Interviewer: The target is arylmalonate decarboxylase, a bacterial enzyme, and the binder is a nanobody. The site is mostly helical, with greasy leucine, isoleucine and methionine side chains set among glutamates, lysines and an arginine. Residues are numbered sequentially along each chain.

Target sequence: MTEIQREYVVGWISPTNRSGGRERQLDDKLPPAIRHISLSLNFTHGTEEEFGAAMPAYESKAAELAAMNADLIIPGGAPPFMLLGFEGERQIIRGWEKKYGVPMFTSGQNHVRALRTLGVSQFVGVSYFPEKLNAVFKRYFMEAGFRVLAMEGVPVPFADVPKLPPAEIFDYIKKMFEKHRETEGVYMLGSAWKTLDIIEGLEQALNVPVVHPGPARCWETQLRLGFRQPVFGYGRLLAQMPEAAPLEA

Starting binder sequence: DVQLVESGGGSVQAGGSLRLSCAASGRTSGILIMAWFRQAPGKEREFVVAIFLSTGFTSYADSVKGRFTISVDNAKDTVYLQMNSLKPEDTAVYYCAAFAITPRDGYSELYWGLGTQVTVSS

In silico complex, binder last:
Amino acid sequence: MTEIQREYVVGWISPTNRSGGRERQLDDKLPPAIRHISLSLNFTHGTEEEFGAAMPAYESKAAELAAMNADLIIPGGAPPFMLLGFEGERQIIRGWEKKYGVPMFTSGQNHVRALRTLGVSQFVGVSYFPEKLNAVFKRYFMEAGFRVLAMEGVPVPFADVPKLPPAEIFDYIKKMFEKHRETEGVYMLGSAWKTLDIIEGLEQALNVPVVHPGPARCWETQLRLGFRQPVFGYGRLLAQMPEAAPLEA
Amino acid sequence: DVQLVESGGGSVQAGGSLRLSCAASGRTSGILIMAWFRQAPGKEREFVVAIFLSTGFTSYADSVKGRFTISVDNAKDTVYLQMNSLKPEDTAVYYCAAFAITPRDGYSELYWGLGTQVTVSS
């Protein structure tokens, strides 16, 4: 008699539209017992306006994924939840988990857990968002207990972010690191830029962990569903698959 | 168990100003976001502005940026909408909304006020 492996359903709530898929590029590297479904918000540009109106739409999609029997729900897109602050985000997610009966984690909670697990307590962060938003992201991580040495956006218009050569992003991060040599890690925020292939090179060149949204999500997804399949080429988090630090101390 | 009461609506000529208020009462400690929406006759309700109370972050619809300003009082239970350089296209019923966590069960709820009329004549 052949043993049947349990299948798991992970529900992703994507803020992006039809040009997306970058945020899920690593899904094919996860254990085949993990099946993915995605619902999209009708956001088109990732603007401050769309973030301001986002929470009812996120909850509606979470309810829909729960009705589809998801085993895990991941509200994608860090900025709308980080605008609530670390505690506000926690309260919302706890409430949704209780209301819909499905475990959940946001990108922000995931990134906090990844940084802690890798032993990082102070870091430099890079995004492609304006200074106004980076200030909120810095405060979010400070509330979560980190010393944020810098949180900066690359100096290009948002429309040009997908075209930014990976080597330029690499060089920008290297310059930030050189200004903050006490850093214990590098944090990257955002999935609109071509950064998966530079993670390993950054870790080798800088000799600190790099937390990136793609590997971090895949790492936590596996652990929450009882898997620990290493994935190489995307930095030490996925290569080592360490056990998670608690989100709360 | 949050109640929202709007005030400050009225009629004004194009180019004029109005200031709306929204007073929140009841279990207000769980409010995370205060917002304004508007609905013109025959149109769907649309987002105008939000303020995230814990971070102070403000988010404006493109159609009102530079003309409208949201603010809160020190107790964070009244929000204001300063509307300058008003246009006939701003004519609508303006609704206050609050996104809040209820203390009893920890669930999120979206609360609405009854609305206040703003009329901008050309």

What problem does this surface pose?

Designer: A binder has to bury the greasy patches while answering charges of both signs close by. In the starting model, CDR2 covers the target's Leu83 and Leu84, CDR1 also leans on Leu84, and CDR3 reaches Met55, Ile92 and the lysines at 98 and 99. Everything here, poses and outcomes alike, is a structure prediction model's opinion of the interface, not a laboratory measurement.

Interviewer: The starting design is the first reference. Trial 1 makes two CDR3 edits, I101K and L110S. If both were made, would binding to the target suffer?

Designer: Yes, predicted binding would suffer badly, so the reference stays. Ile101 rests on the target's Gln91 and Ile92, while Leu110 only grazes Pro56. The model cannot place the variant reliably. Putting a charge where Ile101 meets greasy Ile92 is a likely cause, but the pair doesn't separate the two edits.

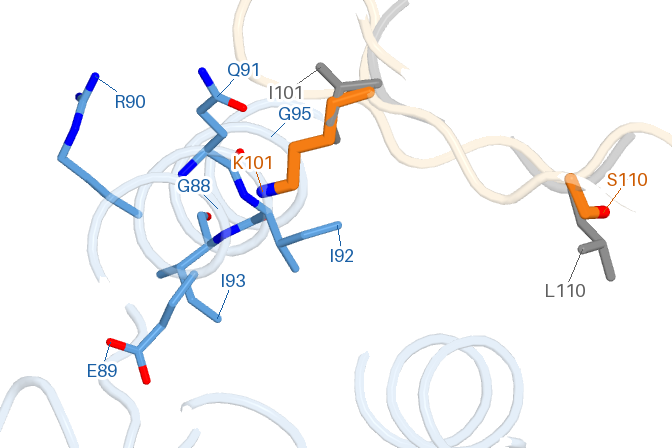
I101K and L110S, laid onto the earlier design's pose, with the old side chains gray, the new ones orange and target residues including Gln91 and Ile92 blue. Here and below, any dashes link polar atoms that lie close in one sampled model; the description keeps to bonds found in a majority of the models.

Interviewer: Trial 2 is S54R, in CDR2. What happens to binding of the target when the binder carries it?

Designer: Binding probably improves, by the model's estimate, and S54R joins the reference. Ser54's side chain hydrogen-bonds to the backbone of the target's Leu84. Arg54 gives that up, but lies against Glu87 and forms a salt bridge with Glu143. Opposite charges probably explain the gain.

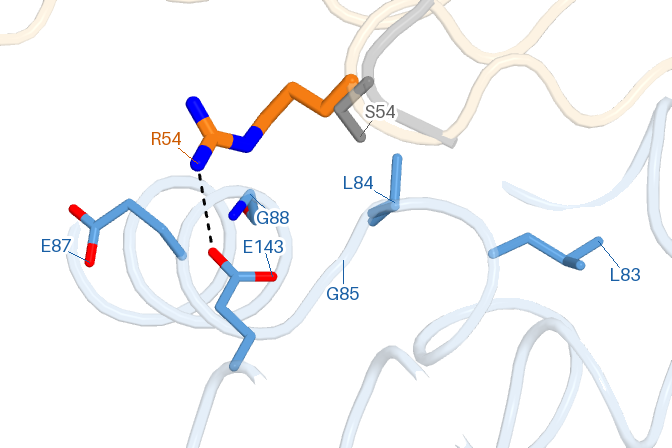
S54R, with the target's Leu84, Glu87 and Glu143 among the residues drawn.

Interviewer: Trial 3 is S59H, also in CDR2. Would you expect it to help this binder engage the target?

Designer: No, it should hinder engagement severely, according to the prediction; the reference is unchanged. Ser59's side chain hydrogen-bonds to the backbone of the target's Glu48 and Glu49. His59 turns to Glu50 instead, and the binder's Phe47 and Phe57 lose some of their contacts nearby. Histidine is much bulkier than serine, which may be what disturbs this spot.

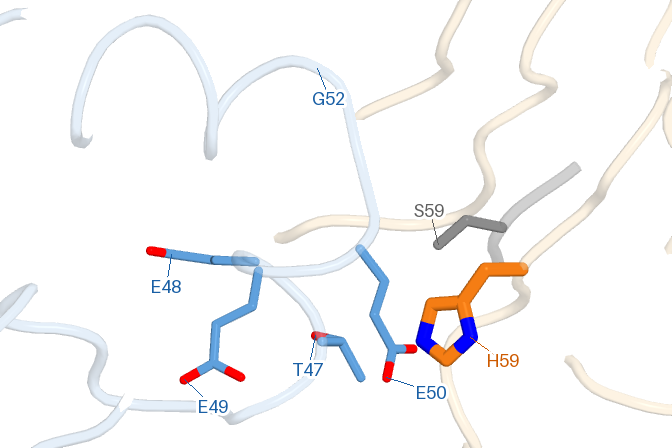
S59H, with the target's Glu48, Glu49 and Glu50 among the residues drawn.

Interviewer: Trial 4 combines R104L and G106L, in CDR3. Does the pair leave binding intact?

Designer: No, it impairs predicted binding, and the reference stands. Residue 104 brushes the target's Lys98 and residue 106 brushes Gly95, both before and after the edits. Such faint, unchanged contacts don't explain the loss, nor show which edit is responsible.

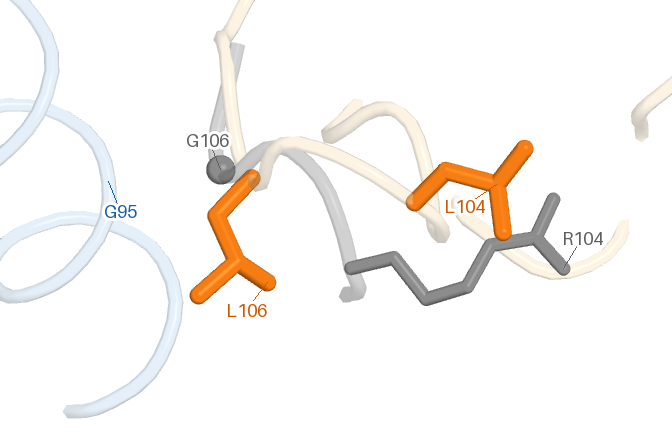
R104L and G106L, with the target's Gly95 drawn.

Interviewer: Trial 5 is F52Y, in CDR2, which adds a hydroxyl to the ring. If it were made, would binding to the target suffer?

Designer: Yes, the model expects binding to suffer, so Phe52 is kept. Phe52 sits against the target's Gly52, Leu83 and Leu84. Tyr52 keeps both leucines and gains a hydrogen bond to the backbone of Phe51, but loses Gly52; the binder's Phe47 and Phe57 each lose a contact too. The added polar group may sit poorly in such a greasy spot.

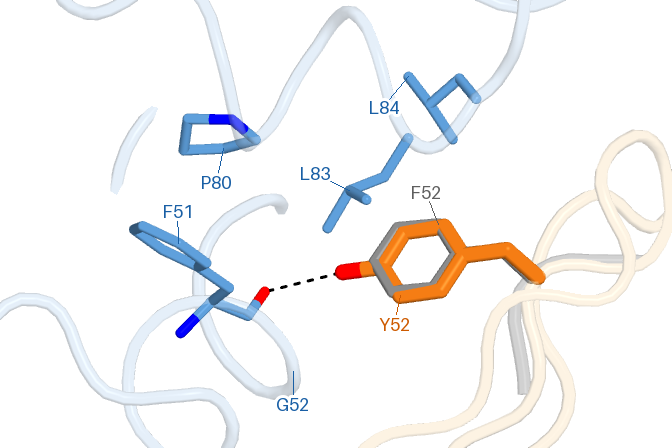
F52Y, with the target's Phe51, Gly52, Leu83 and Leu84 among the residues drawn.

Interviewer: Trial 6 tests R104L alone. What happens to binding of the target when the binder carries it?

Designer: Binding probably deteriorates, on the model's view, and Arg104 stays. So R104L is enough by itself to do harm, though G106L's share in trial 4 remains unknown. Residue 104 still only grazes the target's Lys98, and the contacts offer no explanation.

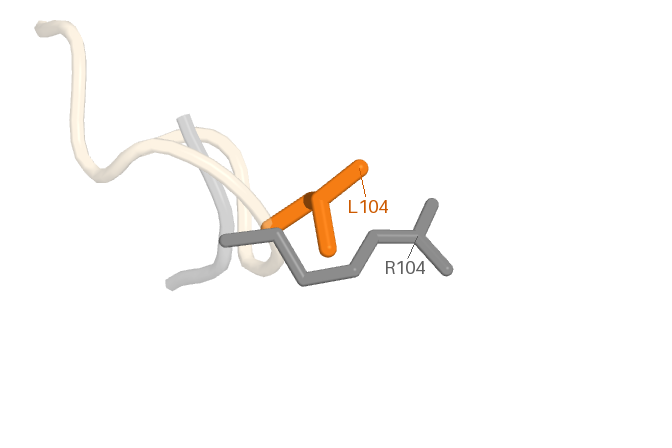
R104L, with no target residue close enough to be drawn.

Interviewer: Trial 7 pairs S59K in CDR2 with I101R in CDR3. Would you expect them to help this binder engage the target?

Designer: No, they should hinder engagement greatly, by prediction, and the reference holds. Ser59 has its hydrogen bonds to the backbone of Glu48 and Glu49, and Ile101 its greasy contact with the target's Ile92. With both replaced, no dependable pose emerges. Two long, charged side chains replace a small one and a greasy one, a plausible reason, but the blame can't be divided.

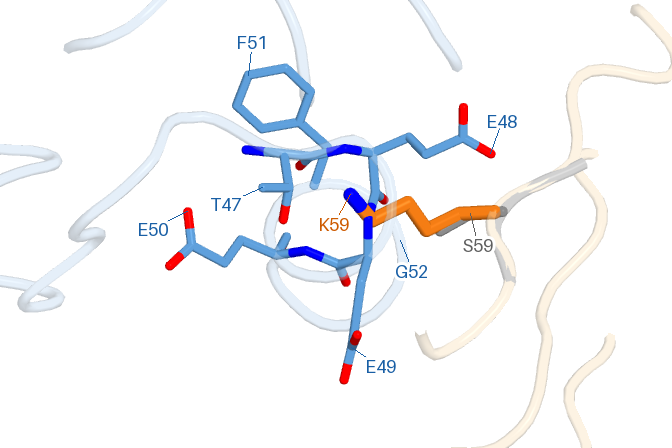
S59K, laid onto the earlier design's pose, with the target's Glu48, Glu49 and Glu50 among the residues drawn.

Interviewer: Trial 8 is F57L, in CDR2. Does it leave binding intact?

Designer: No, it is predicted to impair binding severely, so Phe57 remains. Phe57 spreads over the target's Glu48, Leu83, Lys132, Leu133 and Val136. The model finds no trustworthy placement for Leu57. Leucine is greasy too, but smaller and without the flat ring, so it probably can't cover as much.

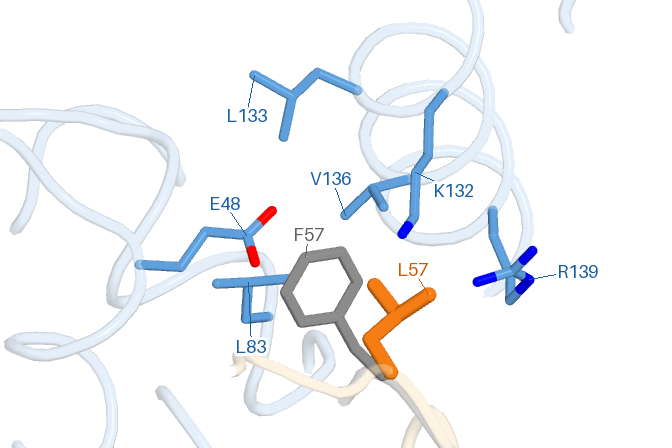
F57L, with the target's Leu83, Lys132, Leu133 and Val136 among the residues drawn.

Interviewer: Trial 9 is L32H, in CDR1. If it were made, would binding to the target suffer?

Designer: Yes, binding would suffer greatly in the model's estimate, and Leu32 is retained. Leu32 lies on the target's Leu84 and Ile92. His32 keeps Ile92, touches Gly88 and Gln91, and hydrogen-bonds to Gln91, but loses Leu84. One new polar contact apparently doesn't repay putting a polar ring in a greasy place.

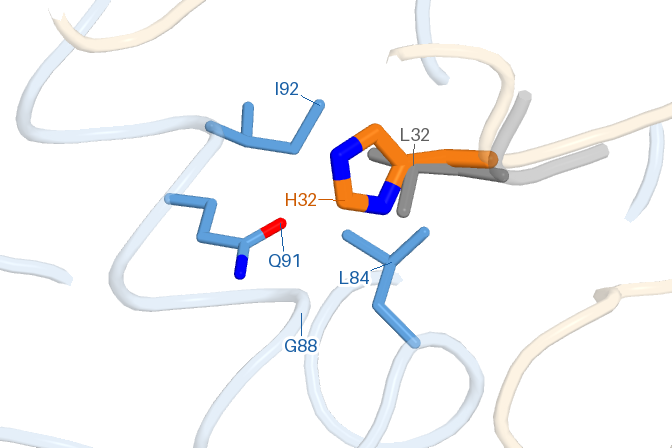
L32H, with the target's Leu84, Gly88, Gln91 and Ile92 drawn.

Interviewer: Trial 10 joins I33T in CDR1 to F52V in CDR2. What happens to binding of the target when the binder carries both?

Designer: Binding probably deteriorates sharply, the model suggests, and neither edit is kept. Ile33 touches the target's Met55 and Leu84, while Phe52 covers Gly52, Leu83 and Leu84. The variant has no reliable pose. Both edits shrink the greasy surface, which may be why, but their effects can't be separated.

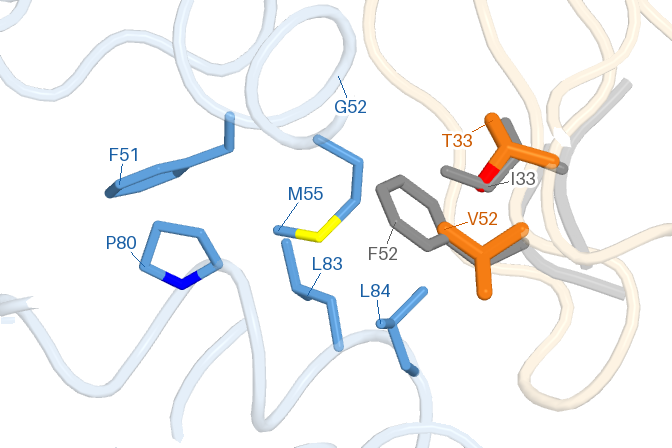
I33T and F52V, with the target's Gly52, Met55, Leu83 and Leu84 among the residues drawn.

Interviewer: Trial 11 is F99L, in CDR3. Would you expect it to help this binder engage the target?

Designer: Yes, it should help, on the model's reckoning, and F99L joins S54R in the reference. Phe99 and Leu99 both rest on the target's Met55 and Ile92, and the binder's Leu32 gains contact with Gly88. A smaller greasy side chain may simply fit better here.

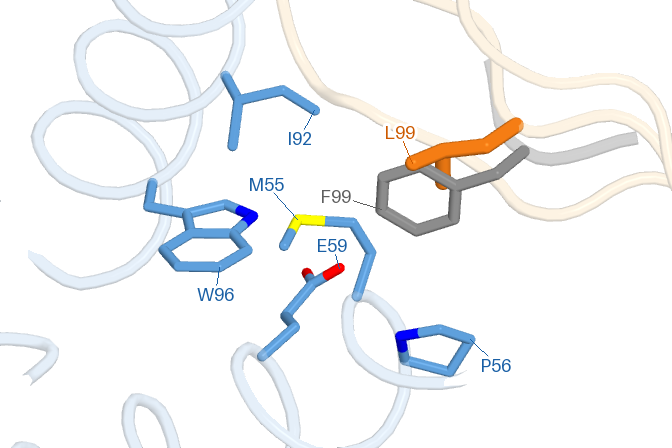
F99L, with the target's Met55 and Ile92 among the residues drawn.

Interviewer: Trial 12 is L32I, in CDR1, a swap between two greasy side chains of equal size. Does it leave binding intact?

Designer: No, it impairs predicted binding badly, and Leu32 stays. Leu32 sits firmly on the target's Gly88 and Ile92; Ile32 only skims Leu84, Gln91 and Ile92. The backbone hydrogen bond from the binder's Asp105 to Lys98 also goes. Since greasiness and size barely change, the side chain's shape is the likelier issue.

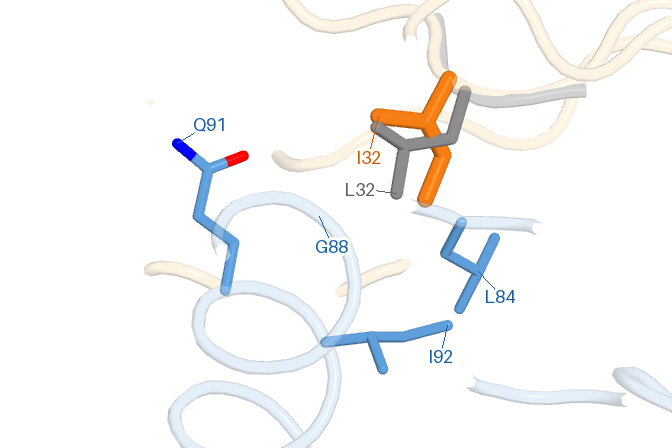
L32I, with the target's Leu84, Gly88, Gln91 and Ile92 drawn.

Interviewer: Trial 13 makes T102S and E109Y, both in CDR3. If they were made, would binding to the target suffer?

Designer: No, binding would actually improve, according to the model, and both edits enter the reference. The contacts don't say why. Residue 102 has no lasting contact with the target before or after, and Glu109's faint touch on Lys99 disappears with Tyr109. Nor can the gain be assigned to either edit.

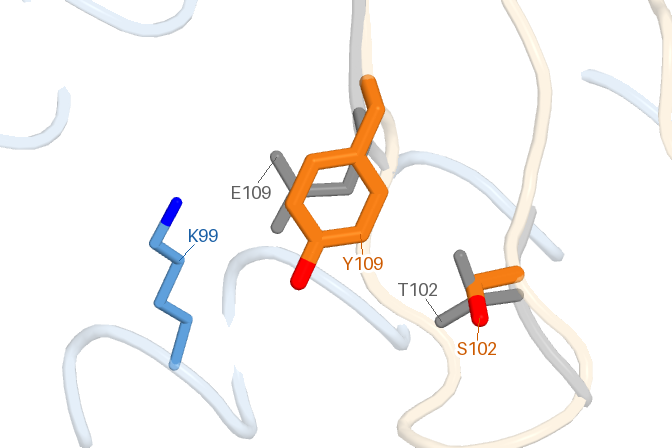
T102S and E109Y, with the target's Lys99 drawn.

Interviewer: Trial 14 is Y107R, in CDR3. What happens to binding of the target when the binder carries it?

Designer: Binding probably deteriorates heavily, as modelled, and Tyr107 is kept. Tyr107 lies across the target's Lys98 and Lys99, whereas Arg107 hardly meets Lys99. The whole pose shifts, costing Leu32 its contacts with Gly88 and Ile92, and Arg54 its salt bridge with Glu143. Positive charge facing two lysines is the probable trouble.

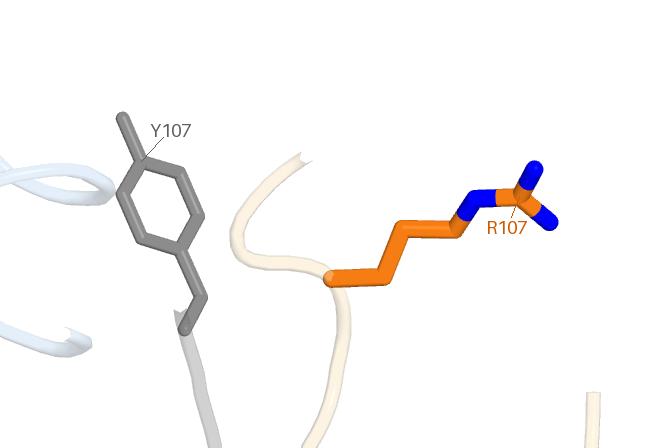
Y107R, with the old binder laid onto the new pose and no target residue close enough to be drawn.

Interviewer: Trial 15 returns to F57L, now on the updated reference. Would you expect it to help this binder engage the target?

Designer: No, it should again hinder engagement severely, by the model's estimate, and Phe57 stays. This time Leu57 can be placed. It holds the target's Leu83 and Val136 but gives up Glu48, Phe51, Lys132 and Leu133. That fits the earlier inference that leucine covers too little.

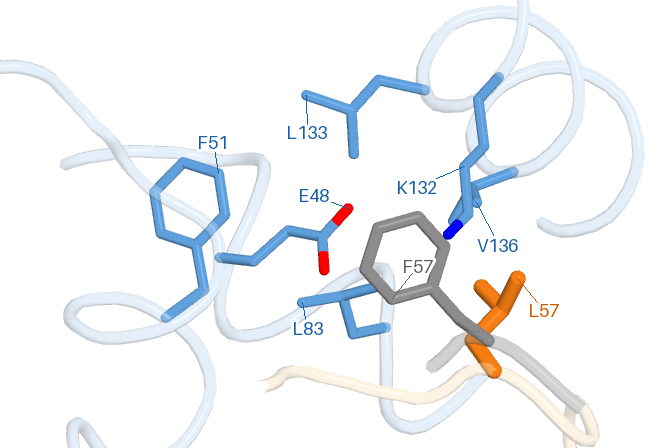
F57L, with the target's Glu48, Phe51, Leu83, Lys132, Leu133 and Val136 drawn.

Interviewer: Which design is best overall?

Designer: The reference from trial 13, carrying S54R, F99L, T102S and E109Y. It is predicted to bind far better than the starting design.

Final binder sequence: DVQLVESGGGSVQAGGSLRLSCAASGRTSGILIMAWFRQAPGKEREFVVAIFLRTGFTSYADSVKGRFTISVDNAKDTVYLQMNSLKPEDTAVYYCAALAISPRDGYSYLYWGLGTQVTVSS

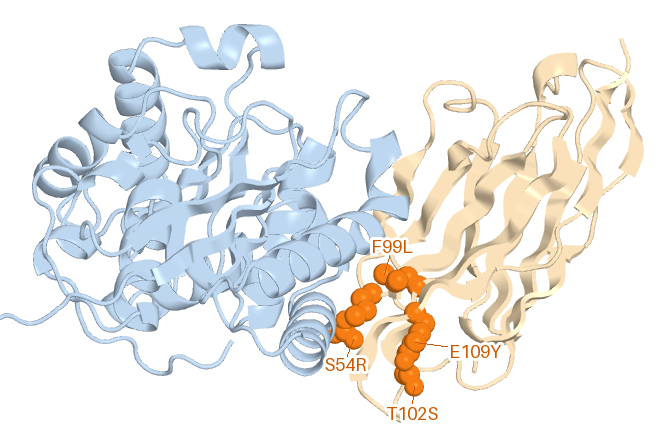
The whole final complex, with the target pale blue, the binder pale orange and the side chains that differ from the start shown as orange spheres.

Interviewer: So what does this target want from a binder?

Designer: The predictions favor a greasy core with charge matched at its edge. Position 57 wants phenylalanine's broad ring over Leu83, Leu133 and Val136; leucine falls short twice. Position 52 favors phenylalanine over tyrosine, with valine doubtful because it was tried only alongside I33T. Position 32 wants leucine itself, not histidine or even isoleucine, while 99 prefers leucine to phenylalanine.

At the edge, arginine at 54 suits Glu87 and Glu143. Tyrosine at 107 suits Lys98 and Lys99, where arginine does not. Serine at 59 is best left small: histidine fails there, and lysine fails in company with I101R. Keeping isoleucine at 101 looks wise, though both charged replacements were tried only in pairs. Arg104 is also worth keeping, for reasons the contacts don't reveal. Above all, avoid placing positive charge by the lysines or trimming the greasy side chains that cover the leucines.